Student: The target is a bacterial UPF0033 domain-containing protein, with this sequence: MSEKIDARGLSCPQPVVLVKKAIDKLGKGEIEVWVDTVTSKENVSRLARKAGFQISVEEKEREFLLKLSRG

The starting nanobody, numbered sequentially along its chain, is: QVQLVESVGGLVQPGDSLRLSCAASGPWESILGMAWFRQVPGKEREFVSHINKFGFTDYADSVEGRFTISRDSAKRTVYLQMNTLAPEDTAAYYCAAYLVGPIFISRPENYDSWGQGTLVTVSS

The two are predicted to dock like this:
């Protein structure tokens, strides 16, 4: 099962910081991350790609669900 | 240290609604998020819903559209409005909170504080 992190409402750079901590704890697997700004979506995506994750993004209104996987 | 107290649950009929509340004592402003879990005897606790301190919500697929989580900071309370209840919703419902993150919101072991649980029975 994928794990989920909620970073909505947080000010820059907190969403990136939280996701970094979470992917360090995860190791391998899949996580989903909620963010609520385009900036956080882009910055978390960049972090995840640099860490070797595959990424897909679902947008719902002004919120983004980022699905990250790393084998 | 946070303490959580759930409202009394109940016995209801299929299609009925029921509202649970979870009152928090202690450092409310330090709570980063709260969630509801449920457990049927012999099974692991199942994630139901989550709300963070900013009011953003998430739901398990099995309850989305029927259940609504909300928070009231003035009352230091989180609510779970359960509509269109079905026998499959019968379980002990537990309120949980975390003060240190990040956490994986569907993992019970990531939560710092738990209520005692309250039984909701939907007759068949």
């Amino acid at each position: 099962m994928s794990e989920k992190i909620d970073a909505r409402g947080l000010s820059c750079p907190q969403p990136v910081v939280l996701v970094k901590k979470a992917i360090d704890k995860l190791g391998k697997g899949e996580i989903e991350v909620w963010v609520d700004t385009v900036t956080s979506k882009e910055n978390v995506s960049r972090l995840a790609r640099k860490a070797g994750f595959q990424i897909s993004v679902e947008e719902k209104e002004r919120e983004f669900l980022l699905k990250l996987s790393r084998g | 240290q946070v303490q959580l107290v759930e409202s009394v649950g109940g016995l209801v009929q299929p299609g009925d609604s029921l509202r649970l509340s979870c009152a928090a004592s202690g450092p409310w402003e330090s709570i980063l998020g709260m969630a509801w879990f449920r457990q049927v005897p012999g099974k692991e606790r199942e994630f139901v819903s989550h709300i963070n301190k900013f009011g953003f919500t998430d739901y398990a697929d099995s309850v989305e559209g029927r259940f609504t989580i909300s928070r009231d900071s003035a009352k230091r309370t989180v609510y779970l409005q359960m509509n269109t209840l079905a026998p499959e919703d019968t379980a002990a419902y537990y309120c949980a909170a975390y003060l240190v993150g990040p956490i994986f919101i569907s993992r019970p072991e990531n939560y710092d504080s738990w209520g005692q649980g309250t039984l909701v029975t939907v007759s068949s």

Tutor: Every structure and binding change here is a computer prediction rather than a measurement.

Student: What does N to D at position 110 do?

Tutor: It is predicted to improve binding. N110, in the binder's CDR3, has no steady contact with the target, whereas D110 forms a salt bridge with target K25. The new charge pairing plausibly explains the gain, and this variant becomes the template.

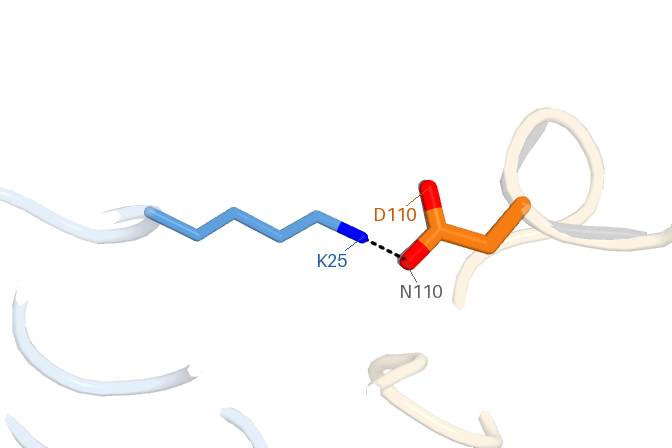
N to D at position 110 beside target K25, with the old side chain gray, the new one orange and the target blue. Here and below, any dashes link polar atoms that lie close in one sampled model; the text goes by what most predictions agree on, which may be fewer bonds.

Student: What about S to N at position 106, also in CDR3?

Tutor: That variant is more likely to bind, by the model. Serine only grazes target E3. Asparagine packs against E3 and K4 and hydrogen bonds to the backbone of target S2 and K4, although binder D58 loses its packing on K4 and binder P102 its backbone hydrogen bond to target K25. The closer fit may help, and N106 joins the template.

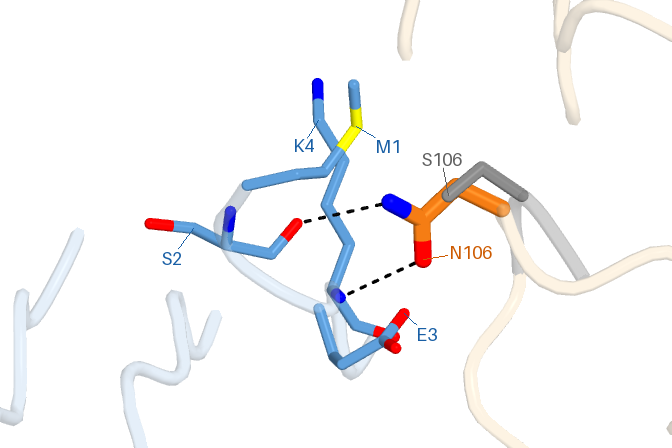
S to N at position 106, with target M1, S2, E3 and K4.

Student: And N to G at position 106?

Tutor: Predicted binding is about the same. Glycine makes no steady target contact, but those D58 and P102 contacts return, perhaps compensating. Asparagine's hydrogen bonds therefore seem dispensable, and may not fully explain its advantage over serine. The template keeps N106.

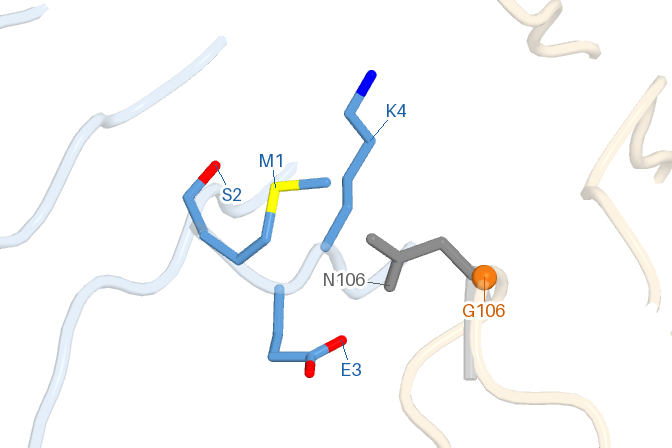
N to G at position 106, with target M1 through K4.

Student: How does N to D at position 106 fare?

Tutor: It is a large predicted loss, and the model finds no convincing bound arrangement. Aspartate resembles asparagine in shape, but cannot donate hydrogen bonds and would put a negative charge near target E3. Since glycine is tolerated, the charge is the likelier problem.

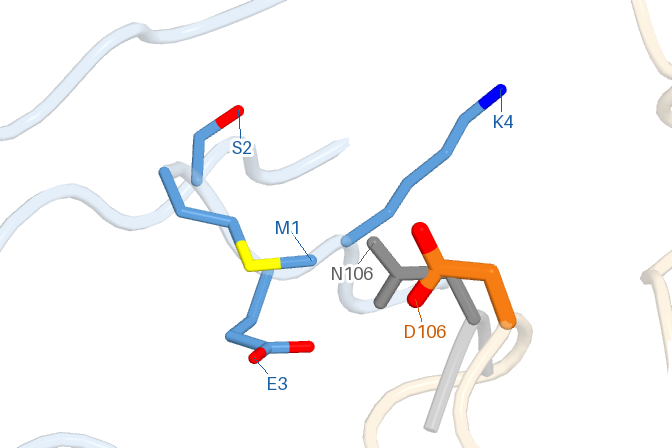
N to D at position 106, shown with target M1, S2, E3 and K4.

Student: Elsewhere in CDR3, what comes of P to T at position 102?

Tutor: The prediction hardly moves, so proline stays. It packs on L18 and K21 in a target helix, while threonine just brushes L18. Binder F47, I103 and I105 gain packing on target K4, A22 and D6 respectively, while binder F54 loses target L10 and F104 loses L26. These shifts may cancel out.

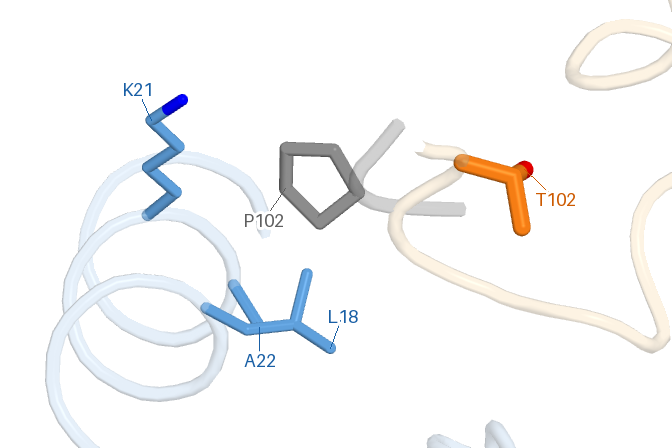
P to T at position 102, with target L18, K21 and A22.

Student: And P to D at position 102?

Tutor: This is computed to be roughly neutral, leaving the template unchanged. Aspartate trades proline's packing for glancing contact with target L18, K21 and K25, without a salt bridge to either lysine. Binder I105 gains target D6, and F104 loses L26. Proline's own packing appears replaceable.

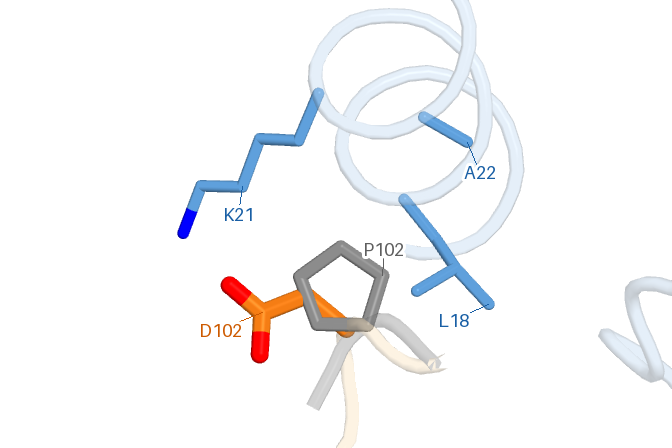
P to D at position 102, beside target L18, K21 and A22.

Student: In CDR2, what is the effect of N to Q at position 52?

Tutor: It is predicted to impair binding severely. Both amides hydrogen bond to target D6 and the backbone of R8, but the surroundings change. Binder H50, F54 and F56 lose packing on target D6, G9 and D36 respectively. Binder D58 gains a salt bridge with R8 but also presses against the like-charged D6. I infer that the longer side chain keeps its bonds by displacing its neighbors.

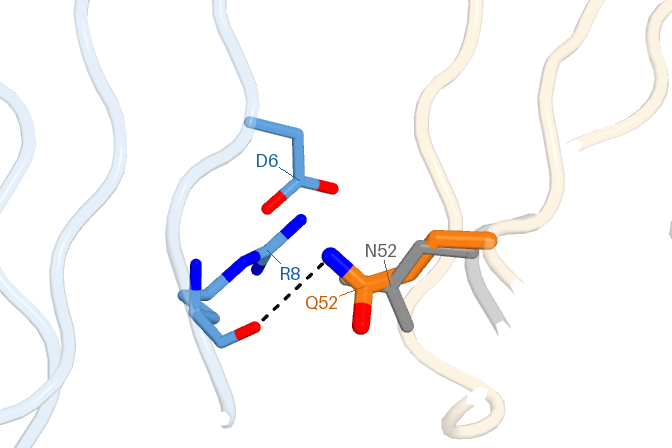
N to Q at position 52, with target D6 and R8.

Student: What happens with F to L at position 104, in CDR3?

Tutor: The variant is far less likely to bind, by the model. Phenylalanine lies between a target strand and helix, packing on E3, I5, A22, K25, L26 and I31. Leucine keeps only E3, I5 and L26. Farther away, binder F47 gains target K4 and F56 loses D36. Leucine is hydrophobic too, but probably too small for this site.

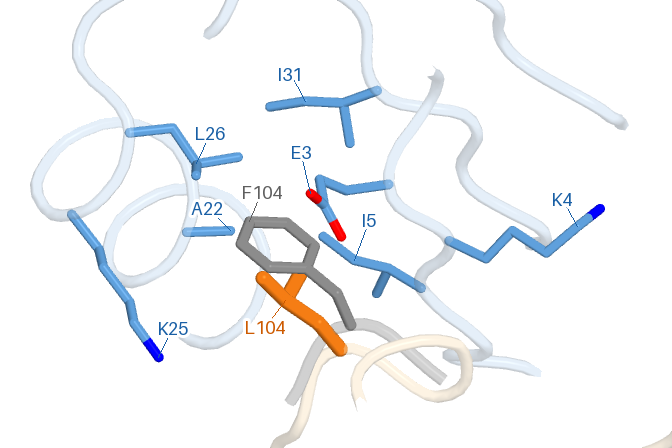
F to L at position 104, among target E3, I5, A22, K25, L26 and I31.

Student: And F to H at position 104?

Tutor: That is computed to be highly unfavorable, with no reliable placement of the binder. Histidine has a ring, but a smaller, polar one, presumably ill suited to target I5, A22 and I31. Together with leucine, it suggests a need for both bulk and hydrophobicity.

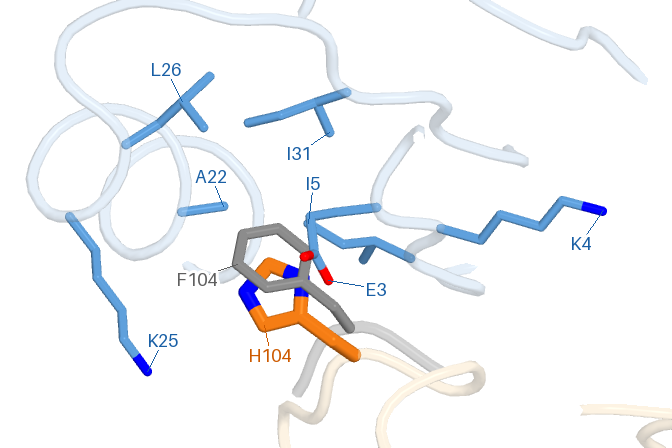
F to H at position 104, with target I5, A22, L26 and I31.

Student: What does N to K at position 106 give?

Tutor: A predicted loss. Lysine keeps the hydrogen bond to the target S2 backbone, but loses the one to K4 and the packing on E3 and K4. Binder R107 gains packing on E3 and moves away from the like-charged target K25, yet that is not enough. A long cationic side chain may fit poorly beside K4.

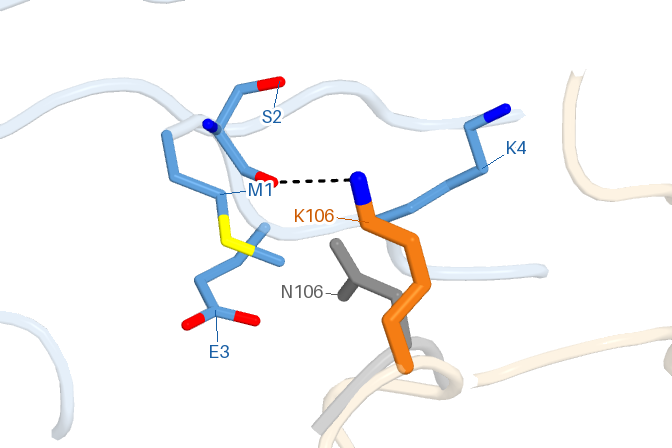
N to K at position 106, with target M1 through K4.

Student: How about H to R at position 50, in CDR2?

Tutor: Predicted binding falls sharply. Histidine packs on target D6, and although arginine could in principle pair with that acid, the model yields no trustworthy complex. Its length, or its charge near target R8, could be responsible, but there are no contacts to settle it.

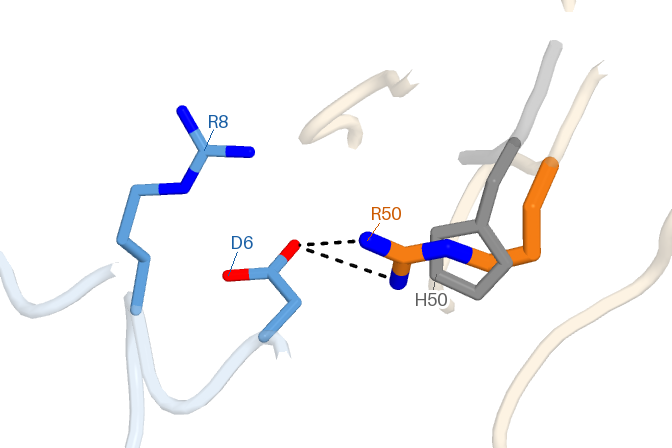
H to R at position 50, with target D6 and R8.

Student: What about P to I at position 102?

Tutor: It is computed to be favorable, and I102 enters the template. Isoleucine only skims target L18, giving up proline's packing on L18 and K21. Binder F47, I103 and I105 gain target K4, A22 and D6, while F54 loses L10 and F104 loses K25 and L26. Threonine produces nearly the same shifts without a gain, so the contacts do not explain this result.

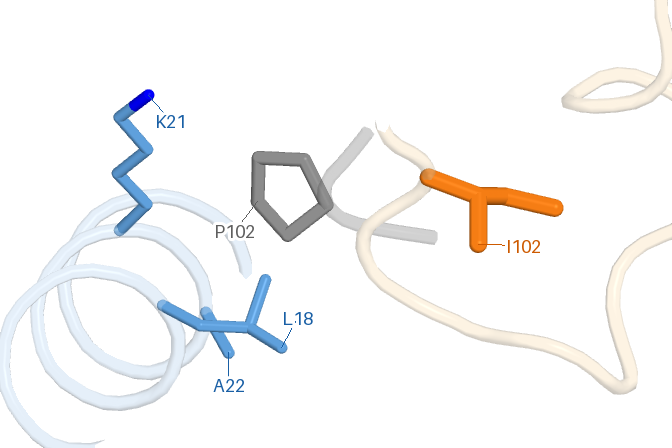
P to I at position 102, with target L18, K21 and A22.

Student: What follows from F to I at position 56, in CDR2?

Tutor: A large predicted loss. The ring packs on target R8, D36 and E63, while isoleucine reaches only R8. Binder H50 loses its packing on target D6, and N52 its hydrogen bond there. Binder D58 switches its salt bridge from target K4 to R8 and crowds the like-charged D6. The broad ring seems to hold this whole loop in position.

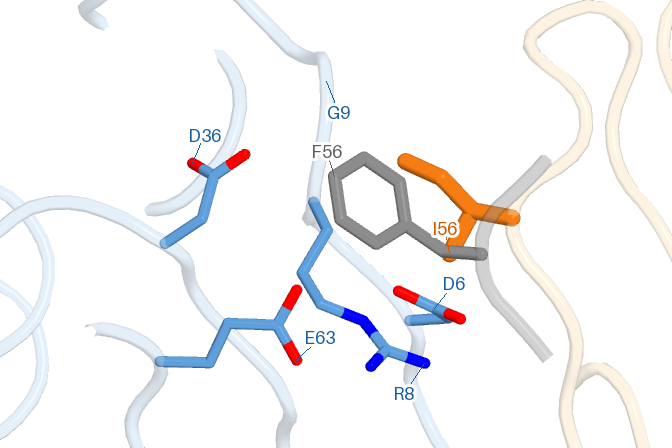
F to I at position 56, with target D6, R8, D36 and E63.

Student: And Y to Q at position 59, in the same loop?

Tutor: The model sees essentially no change, and Y59 stays. Either residue makes only marginal contact with target K4, so this position probably contributes little.

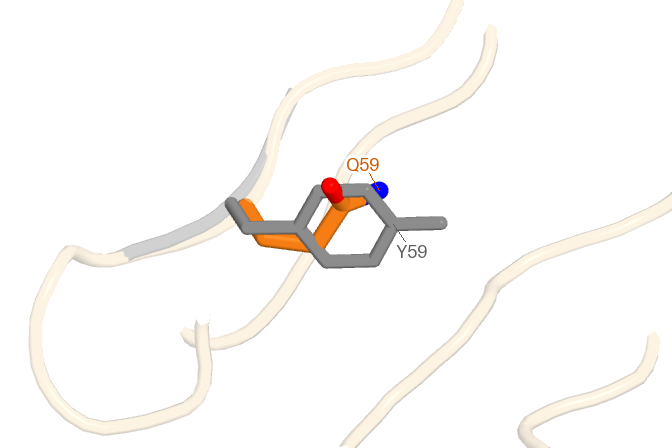
Y to Q at position 59, with no target residue near enough to be drawn.

Student: How does N to Y at position 106 turn out?

Tutor: It is predicted to impair binding greatly. Tyrosine packs on target M1 and K4 and hydrogen bonds to K4, but asparagine's bonds to the target backbone and packing on E3 disappear, as does binder F47's packing on K4. Given that glycine is tolerated, excess bulk is a better explanation than the missing bonds.

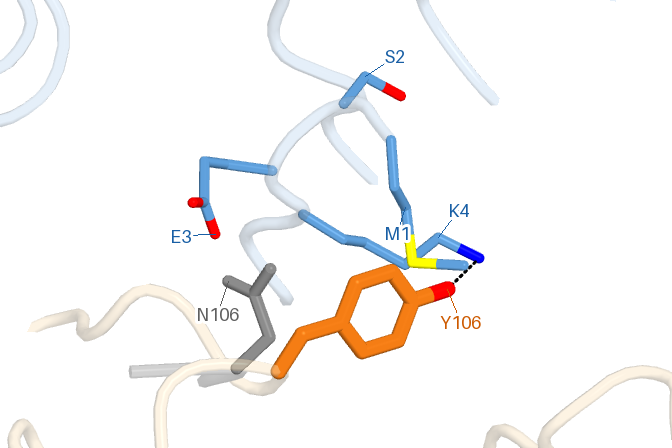
N to Y at position 106, with target M1, S2, E3 and K4.

Student: Next door, what does R to F at position 107 do?

Tutor: It makes the design less likely to bind, by the model. Both residues pack on target E3, but only arginine forms a salt bridge with it. That bridge apparently outweighs relieving the like-charge approach to target K25 and restoring binder F104's packing on L26.

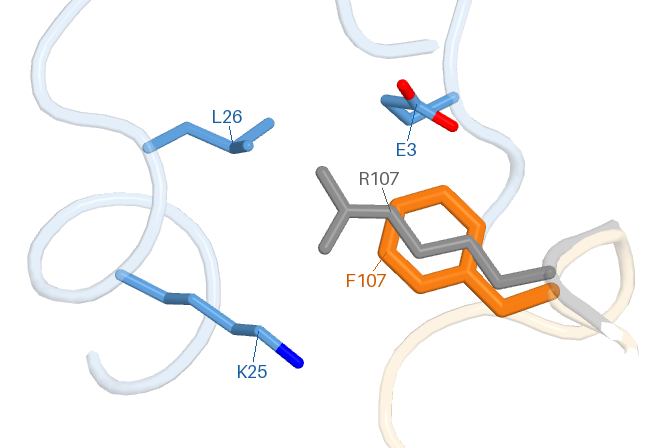
R to F at position 107, with target E3, K25 and L26.

Student: Back in CDR2, what about D to E at position 58?

Tutor: That is computed to be unfavorable. Glutamate preserves aspartate's salt bridge with target K4 and hydrogen bond to W34, but its extra length brings it near target E32. Repulsion between those acids is a likely cost.

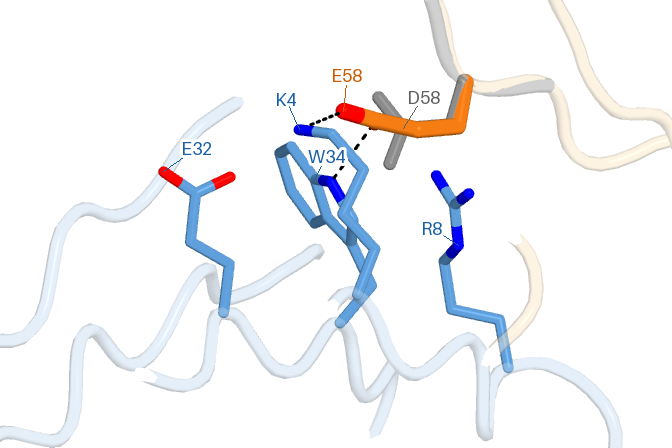
D to E at position 58, with target K4, E32 and W34.

Student: And D to Y at position 58?

Tutor: It is also a predicted loss. Tyrosine packs on target K4 and W34 and hydrogen bonds to E32, but the salt bridge and the hydrogen bond to W34 are gone, and binder H50 loses its packing on target D6. The new contacts seem not to repay the old ones.

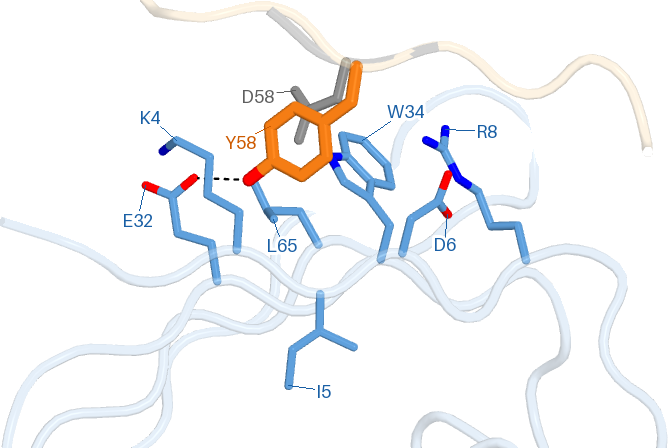
D to Y at position 58, with target K4, E32 and W34.

Student: What about D to G at position 58?

Tutor: This is predicted to impair binding. Glycine loses the bonds to target K4 and W34 and only grazes R8. Binder H50 gains a hydrogen bond to target D6 and F104 regains K25, while I105 loses D6. Taken together, the replacements here suggest that a short acid best reaches K4 and W34 while avoiding E32.

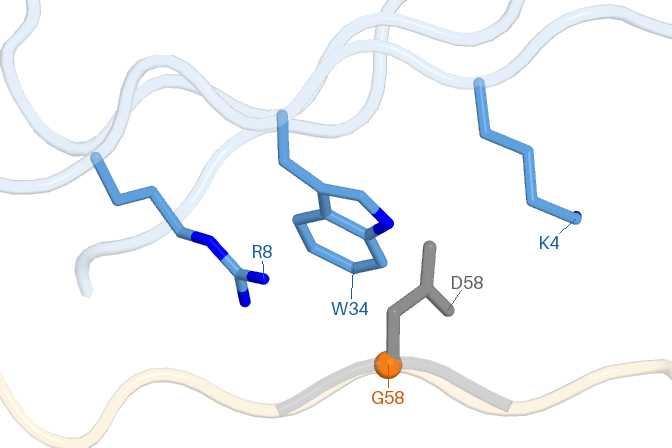
D to G at position 58, with target K4, R8 and W34.

Student: Which design is best overall?

Tutor: The template carrying N to D at position 110, S to N at position 106 and P to I at position 102. It has a confidently modelled interface and a large predicted gain over the start. Its sequence is: QVQLVESVGGLVQPGDSLRLSCAASGPWESILGMAWFRQVPGKEREFVSHINKFGFTDYADSVEGRFTISRDSAKRTVYLQMNTLAPEDTAAYYCAAYLVGIIFINRPEDYDSWGQGTLVTVSS

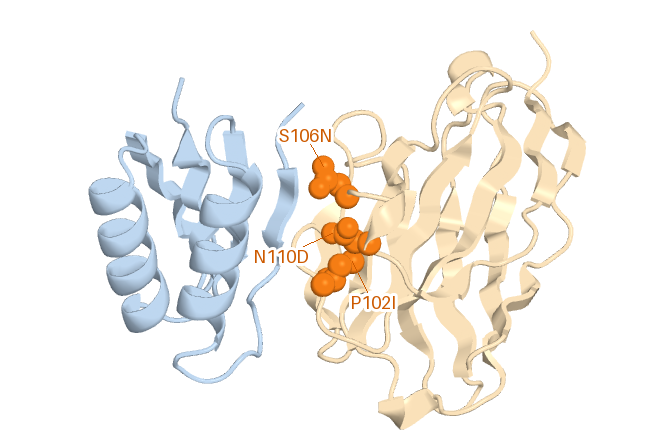
The final complex, with the target pale blue, the binder pale orange and the side chains that differ from the start as orange spheres.

Student: So what does this target want from a binder?

Tutor: In CDR3, the predictions favor a large hydrophobic ring at 104 against target I5 and A22, and arginine at 107 to pair with E3. Between them, binder I105 makes a backbone hydrogen bond with target K4, and position 106 suits asparagine or glycine, rather than a charged or bulky residue. Isoleucine is preferred at 102, for unclear reasons. Aspartate is favored at 110, though its salt bridge to target K25 is not evident in the final model.

In CDR2, they favor histidine at 50 and a short amide at 52 against target D6, an aromatic ring at 56 across R8, D36 and E63, and a short acid at 58 for K4 and W34. They argue against lengthening the side chains at 50, 52 or 58, shrinking the rings at 56 or 104, and giving up the salt bridges to target E3 and K4.